Designing a minibinder for a bacterial BolA/IbaG protein

The target is a bacterial iron-sulfur metabolism protein of the BolA/IbaG family. Its binding site spans a methionine-rich helical patch, neighboring strands and nearby loops.

Target sequence: MTPEQVKLRIQEKLGPGTEAEIIDLTGTMDHYQAIIISPSFEGKMMMEQHRMVMGTLQAEIDSGEVHALTMRTFSPDQYKKYIGG

Starting binder, 83 residues: SLQRAIAYNNRLLDIREEVVKGGITREKLIRGKRIFGELRKEVAEVPESLPQAKADAKFVEKQSRDIIEVLVIYYIAAVRASQ

Predicted complex (target, then binder):
Amino acid sequence: MTPEQVKLRIQEKLGPGTEAEIIDLTGTMDHYQAIIISPSFEGKMMMEQHRMVMGTLQAEIDSGEVHALTMRTFSPDQYKKYIGG
Amino acid sequence: SLQRAIAYNNRLLDIREEVVKGGITREKLIRGKRIFGELRKEVAEVPESLPQAKADAKFVEKQSRDIIEVLVIYYIAAVRASQ
């Protein structure tokens, strides 16, 4: 999947207000770095936030099309604290 | 111990971000591998009697292993480019 395809899938599944920056780390379109900010993460711990993202791409992860997806996840409030600090 | 594993994972993400911006060095790879070693110790200390905490710790360990894999890929590429 291209970084744009990954971004659009995450935005579609997590809902309105979701922002994602996806980087193809190796040029092989199967190792990604992701930064994801979503209102759907509000009130959730990081591990649940990560599981939600992995769930948007579960078929591709299971097939190995997405080999590695490593991420930072934030609610909008968490992201404000992250950049403000 | 899960919180400490998460903290180590965040440090590994910081190192990879440094590498993406400024390139891999042998020192950065060694530092990353040391942090990953400490993270694995923290994961090993999570008792099997807490199965959800153990599953979360193993998930963090996999994320960290994937970070190290990319650092190794970058280092190998840099060594080859210096030939």
């Amino acid at each position: 999947m291209t970084p744009e395809q990954v971004k659009l899938r995450i935005q579609e599944k997590l809902g309105p207000g979701t922002e994602a920056e996806i980087i193809d780390l190796t040029g092989t379109m199967d190792h990604y770095q992701a930064i994801i900010i979503s209102p759907s993460f509000e009130g959730k711990m990081m591990m649940e936030q990560h599981r939600m993202v992995m769930g948007t791409l579960q078929a591709e992860i299971d097939s190995g099309e997405v080999h590695a997806l490593t991420m930072r996840t934030f609610s909008p409030d968490q992201y404000k604290k992250y950049i403000g600090g | 111990s899960l919180q400490r594993a998460i903290a180590y994972n965040n440090r590994l993400l910081d190192i990879r971000e440094e590498v993406v911006k400024g390139g891999i060095t042998r020192e950065k790879l060694i530092r990353g591998k040391r942090i990953f070693g400490e993270l694995r110790k923290e994961v090993a200390e999570v008792p099997e009697s807490l199965p959800q905490a153990k599953a979360d710790a193993k998930f963090v360990e996999k994320q960290s292993r994937d970070i190290i894999e990319v650092l190794v890929i970058y280092y190998i590429a840099a060594v080859r480019a210096s030939q």

All structures and binding outcomes here come from computation, not measurement. Each round changes the best design so far, called the reference, and is compared with it.

Round 1. Binder Tyr74, in helix 3, rests against target Leu25 and hydrogen-bonds to its backbone. Does Y74K disrupt association with the target?

Result: Yes, predicted association is severely disrupted. No reliable bound arrangement emerges, so the importance of the lost ring and hydroxyl is only an inference.

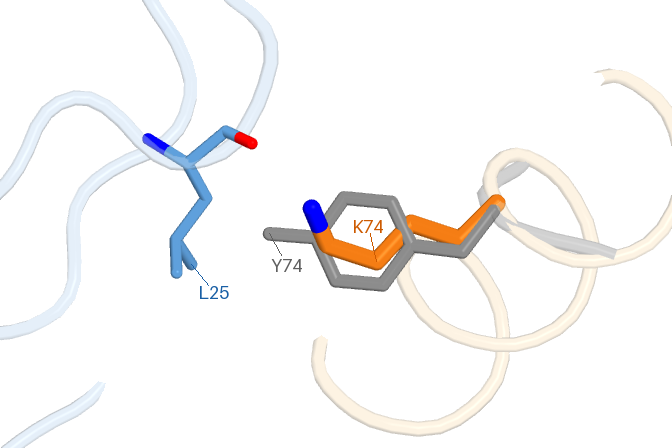
Y74K overlaid on the reference pose near target Leu25, with the old side chain gray, the new one orange and target residues blue. Dashes in these pictures mark polar contacts in a single prediction; the text follows the consensus of the predictions, so the two can differ.

Round 2. Binder Asp56, in helix 3, touches target Met47 and forms a salt bridge with target Arg51. Does D56E raise binding?

Result: It doesn't; it sharply lowers predicted binding, and the binder cannot be placed with confidence. Glutamate keeps the charge, which suggests that its extra length is the problem.

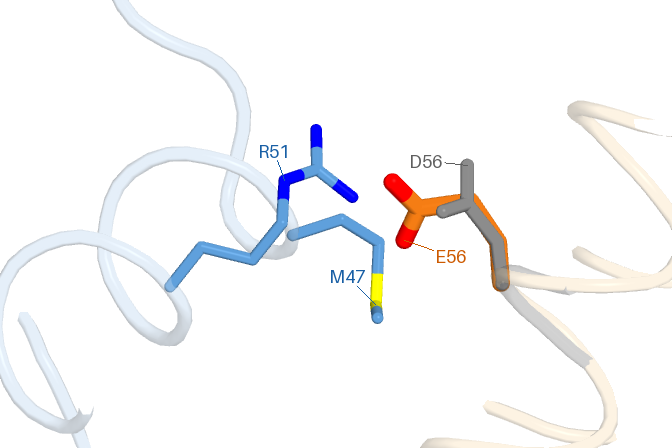
D56E overlaid on the reference pose near target Met47 and Arg51.

Round 3. Binder Arg16, in helix 1, contacts target Leu25 and hydrogen-bonds to target Gln33 and Thr70. Binder Gln63, in helix 3, bonds to the target's Leu69 backbone and touches its Thr70. Is R16L+Q63T neutral for binding?

Result: Yes, it is predicted to be about neutral. Leu16 keeps only the contact with target Leu25, and Thr63 grazes target Met54 and Thr70. The contacts do not explain why losing the hydrogen bonds costs so little.

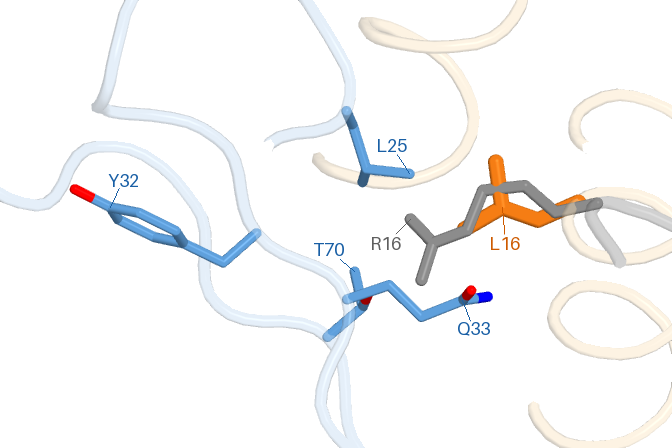
R16L near target Leu25, Gln33 and Thr70.

Round 4. Binder Phe59, in helix 3, lies against the target's helical Met47, His50 and Met54. Does F59Y make the design bind better?

Result: Yes, predicted binding goes up, and this becomes the reference. Tyr59 keeps the packing and adds a hydrogen bond to target His50, a plausible source of the gain. Elsewhere, binder Lys62 bonds to the target's His67 backbone, and binder Glu69 to target His31.

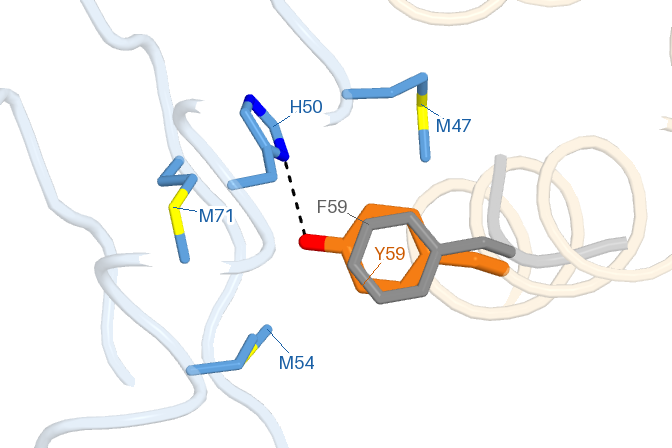
F59Y near target Met47, His50 and Met54.

Round 5. Binder Arg16 now contacts target Leu25 and Thr70, while binder Gln63 touches that threonine and bonds to the backbone of target Leu69 and Met71. Does R16L+Q63N bring stronger binding?

Result: No; predicted binding roughly matches the reference. Leu16 stays against target Leu25, the shorter Asn63 only brushes target Leu69 and Thr70, and binder Glu69 loses its bond. The lost hydrogen bonds seem dispensable, though the two changes could offset each other.

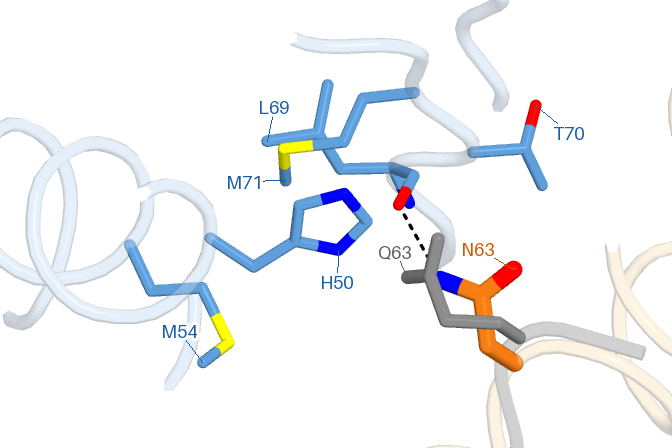
Q63N near target Leu69, Thr70 and Met71.

Round 6. Binder Val46 sits in a loop, with no lasting target contact. Does V46I disrupt association?

Result: No, modelled association is essentially unaffected. Isoleucine makes no steady contact either, so its extra carbon probably adds nothing to the interface.

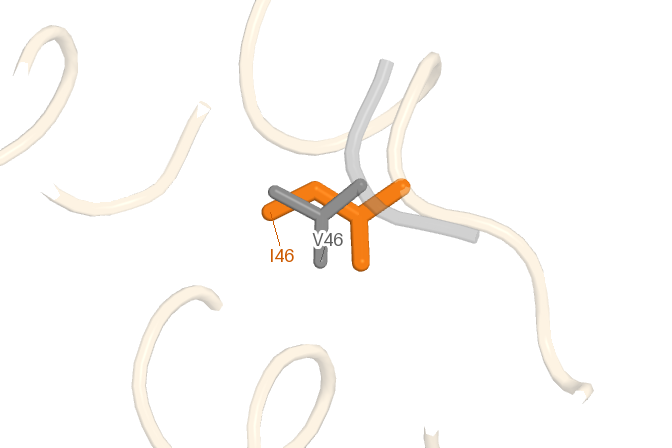
V46I, with no target residue close enough to draw.

Round 7. Binder Val70, in helix 3, nestles against target Leu25 and His31. Does V70L raise binding?

Result: It doesn't; predicted binding falls steeply. Leu70 has the same partners, and binder Arg16 gains contact with target Gln33, so the contacts leave the drop unexplained. Valine's compact, beta-branched shape may fit better.

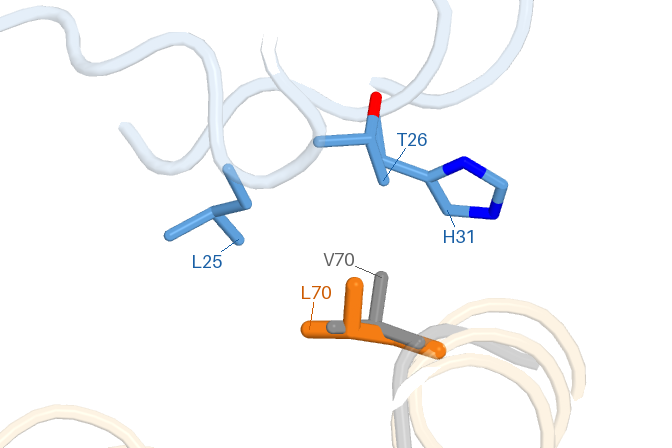
V70L near target Leu25, Thr26 and His31.

Round 8. Binder Ala44, in helix 2, has no stable target contact. Is A44K a neutral change?

Result: Yes, it is computed to be about neutral. Lysine also finds no steady partner, so its charge likely lies outside the interface.

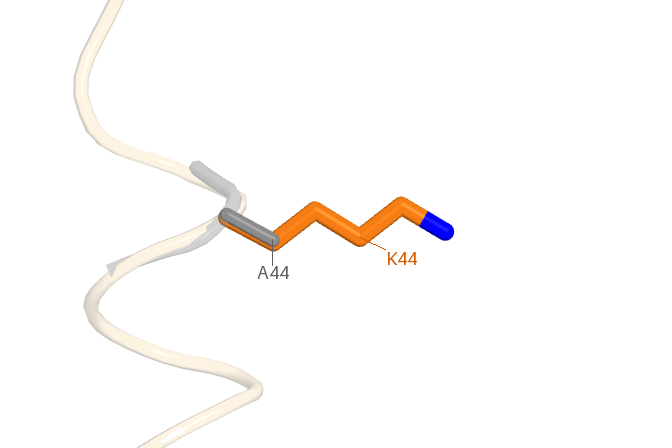
A44K, with no target residue close enough to draw.

Round 9. Binder Glu17, in helix 1, lightly touches target Arg72 and Tyr82, and binder Ile73, in helix 3, leans on target Thr26. Does E17D+I73V make the design bind better?

Result: No, it is predicted to bind worse. Asp17 forms a salt bridge with target Arg72, and binder Arg16 gains packing and a bond with target Gln33. However, Val73 scarcely reaches target Thr26, and binder Val70 loses target His31. Lost packing may outweigh the polar gains, but neither change can be blamed alone.

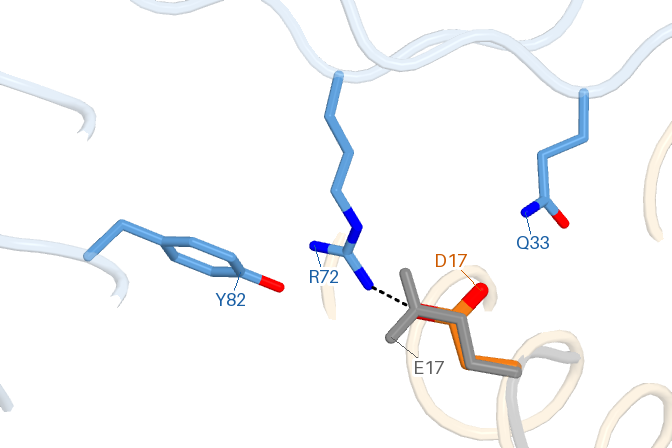
E17D near target Gln33, Arg72 and Tyr82.

Round 10. Binder Arg16 touches target Leu25 and bonds to target Thr70, while binder Val46 has no steady partner. Does R16Q+V46I bring stronger binding?

Result: Yes, stronger binding is predicted, and both changes join F59Y in the reference. Gln16 keeps arginine's contacts and adds a hydrogen bond to target Gln33. Binder Lys62 and Glu69 lose their bonds, and binder Ile6 loses contact with target Met47. Since V46I alone is neutral, R16Q probably drives the gain, perhaps because a shorter, uncharged amide suits these polar strand residues.

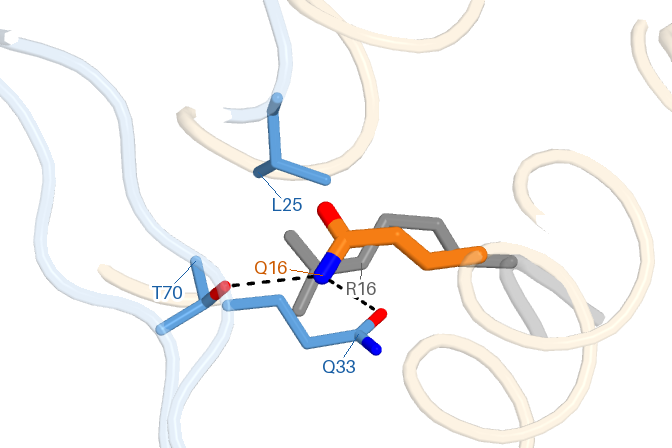
R16Q near target Leu25, Gln33 and Thr70.

Round 11. In binder helix 3, Gln52 skims target Arg51, and Val60 skims target Met46 and Met47. Does Q52F+V60I disrupt association?

Result: No, predicted association is about the same. Ile60 settles against target Met47, while Phe52 makes no lasting contact. The effects may be small or may cancel.

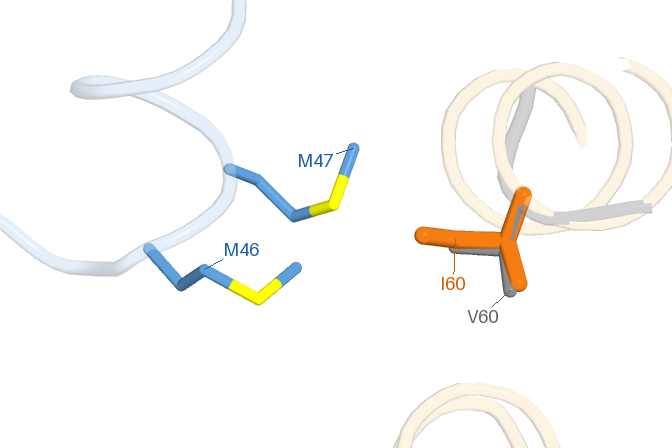
V60I near target Met46 and Met47.

Round 12. Binder Asp14, in helix 1, forms a salt bridge with target Arg72. Does D14Y raise binding?

Result: It doesn't; computed binding is flat. Tyr14 only grazes the arginine, and binder Glu69 gains a hydrogen bond to target His67. The salt bridge appears replaceable.

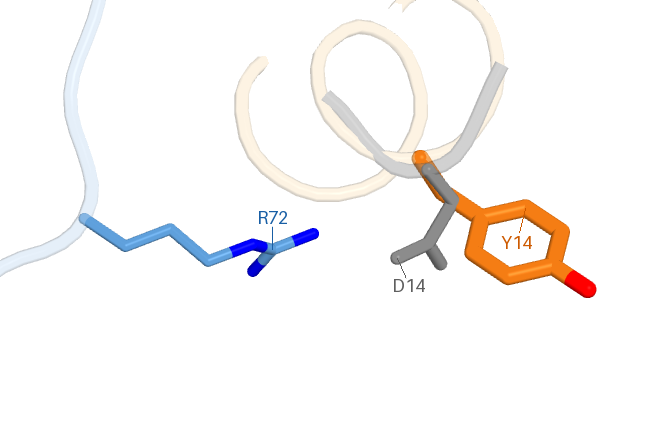
D14Y near target Arg72.

Round 13. Binder Leu13, in helix 1, lies across the target's strand residues Thr70 and Arg72. Is L13K neutral for binding?

Result: No, it is predicted to be detrimental. Lys13 still touches target Arg72 and bonds to the target's Met71 backbone, but leaves its Thr70, while binder Gln16 loses its bond to target Gln33. The new bond apparently cannot replace leucine's nonpolar packing.

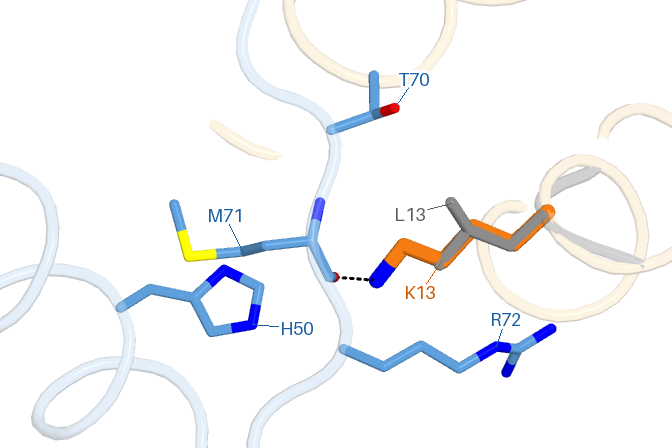
L13K near target Thr70, Met71 and Arg72.

Round 14. Binder Ile6, in helix 1, contacts target Met46. Does I6Q make the design bind better?

Result: No, predicted binding stays about the same. Gln6 rests on the same methionine, suggesting that this contact tolerates a polar side chain.

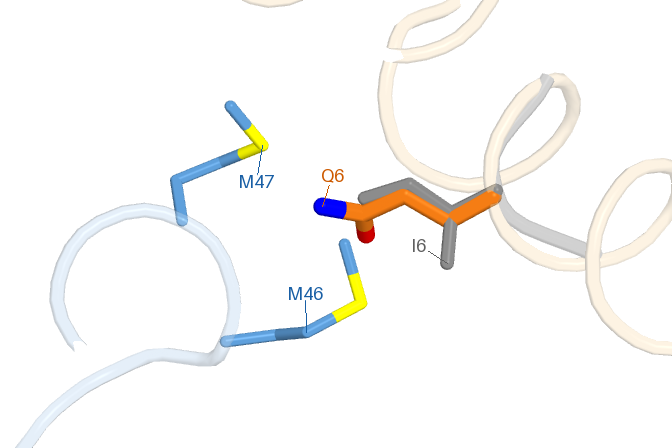
I6Q near target Met46 and Met47.

Round 15. Binder Leu13 covers target Thr70 and Arg72 in the reference. Does L13D bring stronger binding?

Result: No, modelled binding weakens greatly. Asp13 touches target Arg72 and forms a salt bridge with it, and binder Asn10 gains a backbone hydrogen bond with that arginine. As with lysine, though, packing against target Thr70 disappears, along with binder Gln16's bond to target Gln33. Both charges fare poorly, which points to a need for nonpolar bulk.

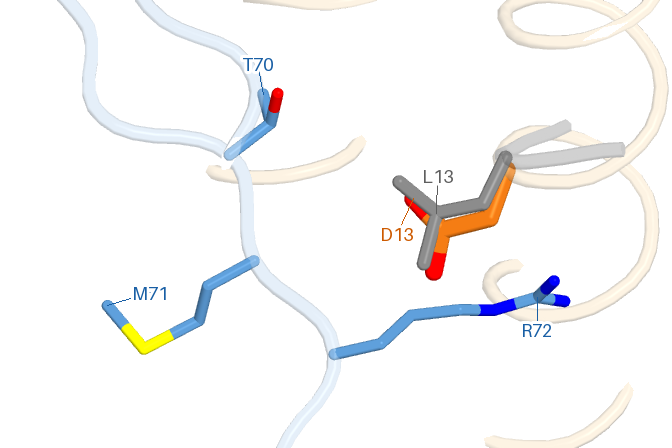
L13D near target Thr70, Met71 and Arg72.

Round 16. Binder Tyr59 sits against target Met47, His50 and Met54, hydrogen-bonding to the histidine. Does Y59H disrupt association?

Result: No, predicted association is essentially unaffected. His59 reproduces both the packing and the bond, supporting the idea that a ring able to hydrogen-bond suits this patch.

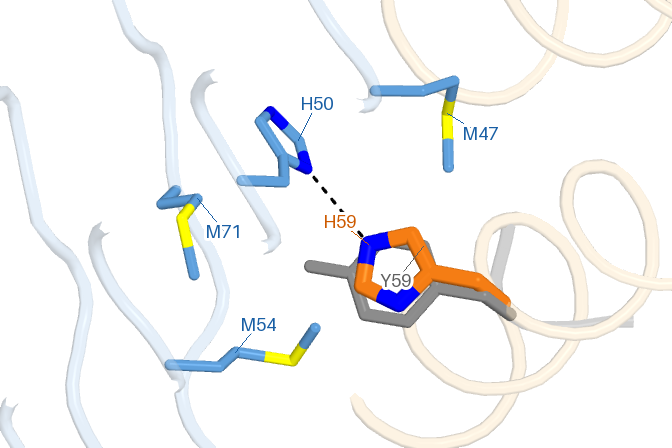
Y59H near target Met47, His50 and Met54.

Round 17. Binder Gln16 touches target Leu25 and bonds to target Gln33 and Thr70. Does Q16K raise binding?

Result: It doesn't; predicted binding is far lower. Lys16 keeps both bonds but packs against target Gln33 instead of Leu25, and binder Glu69 gains a bond to target His67. Arginine, leucine and glutamine all reach target Leu25, so losing that contact is a likelier cause than charge alone.

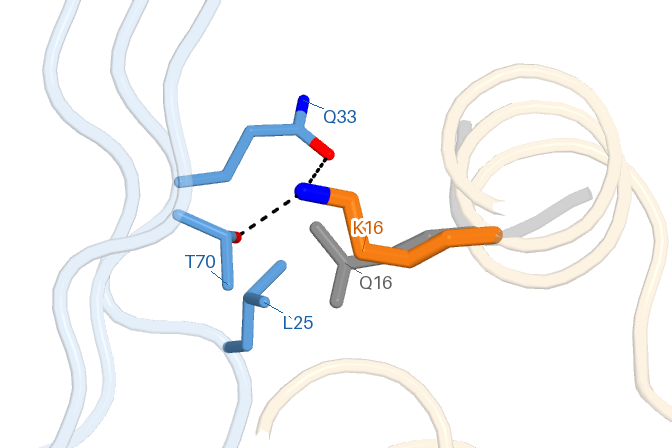
Q16K near target Leu25, Gln33 and Thr70.

The best design comes from round 10 and carries R16Q+V46I+F59Y. It is predicted to bind far better than the start, with a confidently modelled interface.

Final binder: SLQRAIAYNNRLLDIQEEVVKGGITREKLIRGKRIFGELRKEVAEIPESLPQAKADAKYVEKQSRDIIEVLVIYYIAAVRASQ

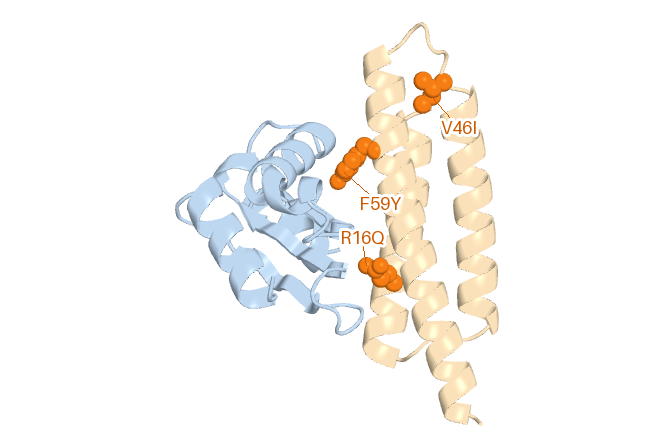
The final complex, with the target pale blue, the binder pale orange and side chains that differ from the start as orange spheres.

Against this target, the predictions favor close packing from binder helices 1 and 3, supported by hydrogen bonds. Binder position 59 does best with a hydrogen-bonding ring, tyrosine or histidine, facing target His50 and its flanking methionines. Along the target's strands, the preferred binder residues are nonpolar Leu13, over target Thr70 and Arg72, and uncharged Gln16, which bonds to target Gln33 and Thr70 while touching Leu25. The predictions also favor keeping the binder's short, acidic Asp56 beside target Arg51, its compact Val70 and aromatic Tyr74 against target Leu25 and, less certainly, its Glu17 and Ile73, which are changed only together.

Binder positions 6, 14, 44 and 46 tolerate the substitutions tried, as do 52, 60 and 63 in paired changes. The predictions argue against a charge at 13, lysine at 16 or 74, longer side chains at 56 or 70, and giving up packing to gain a salt bridge or hydrogen bond.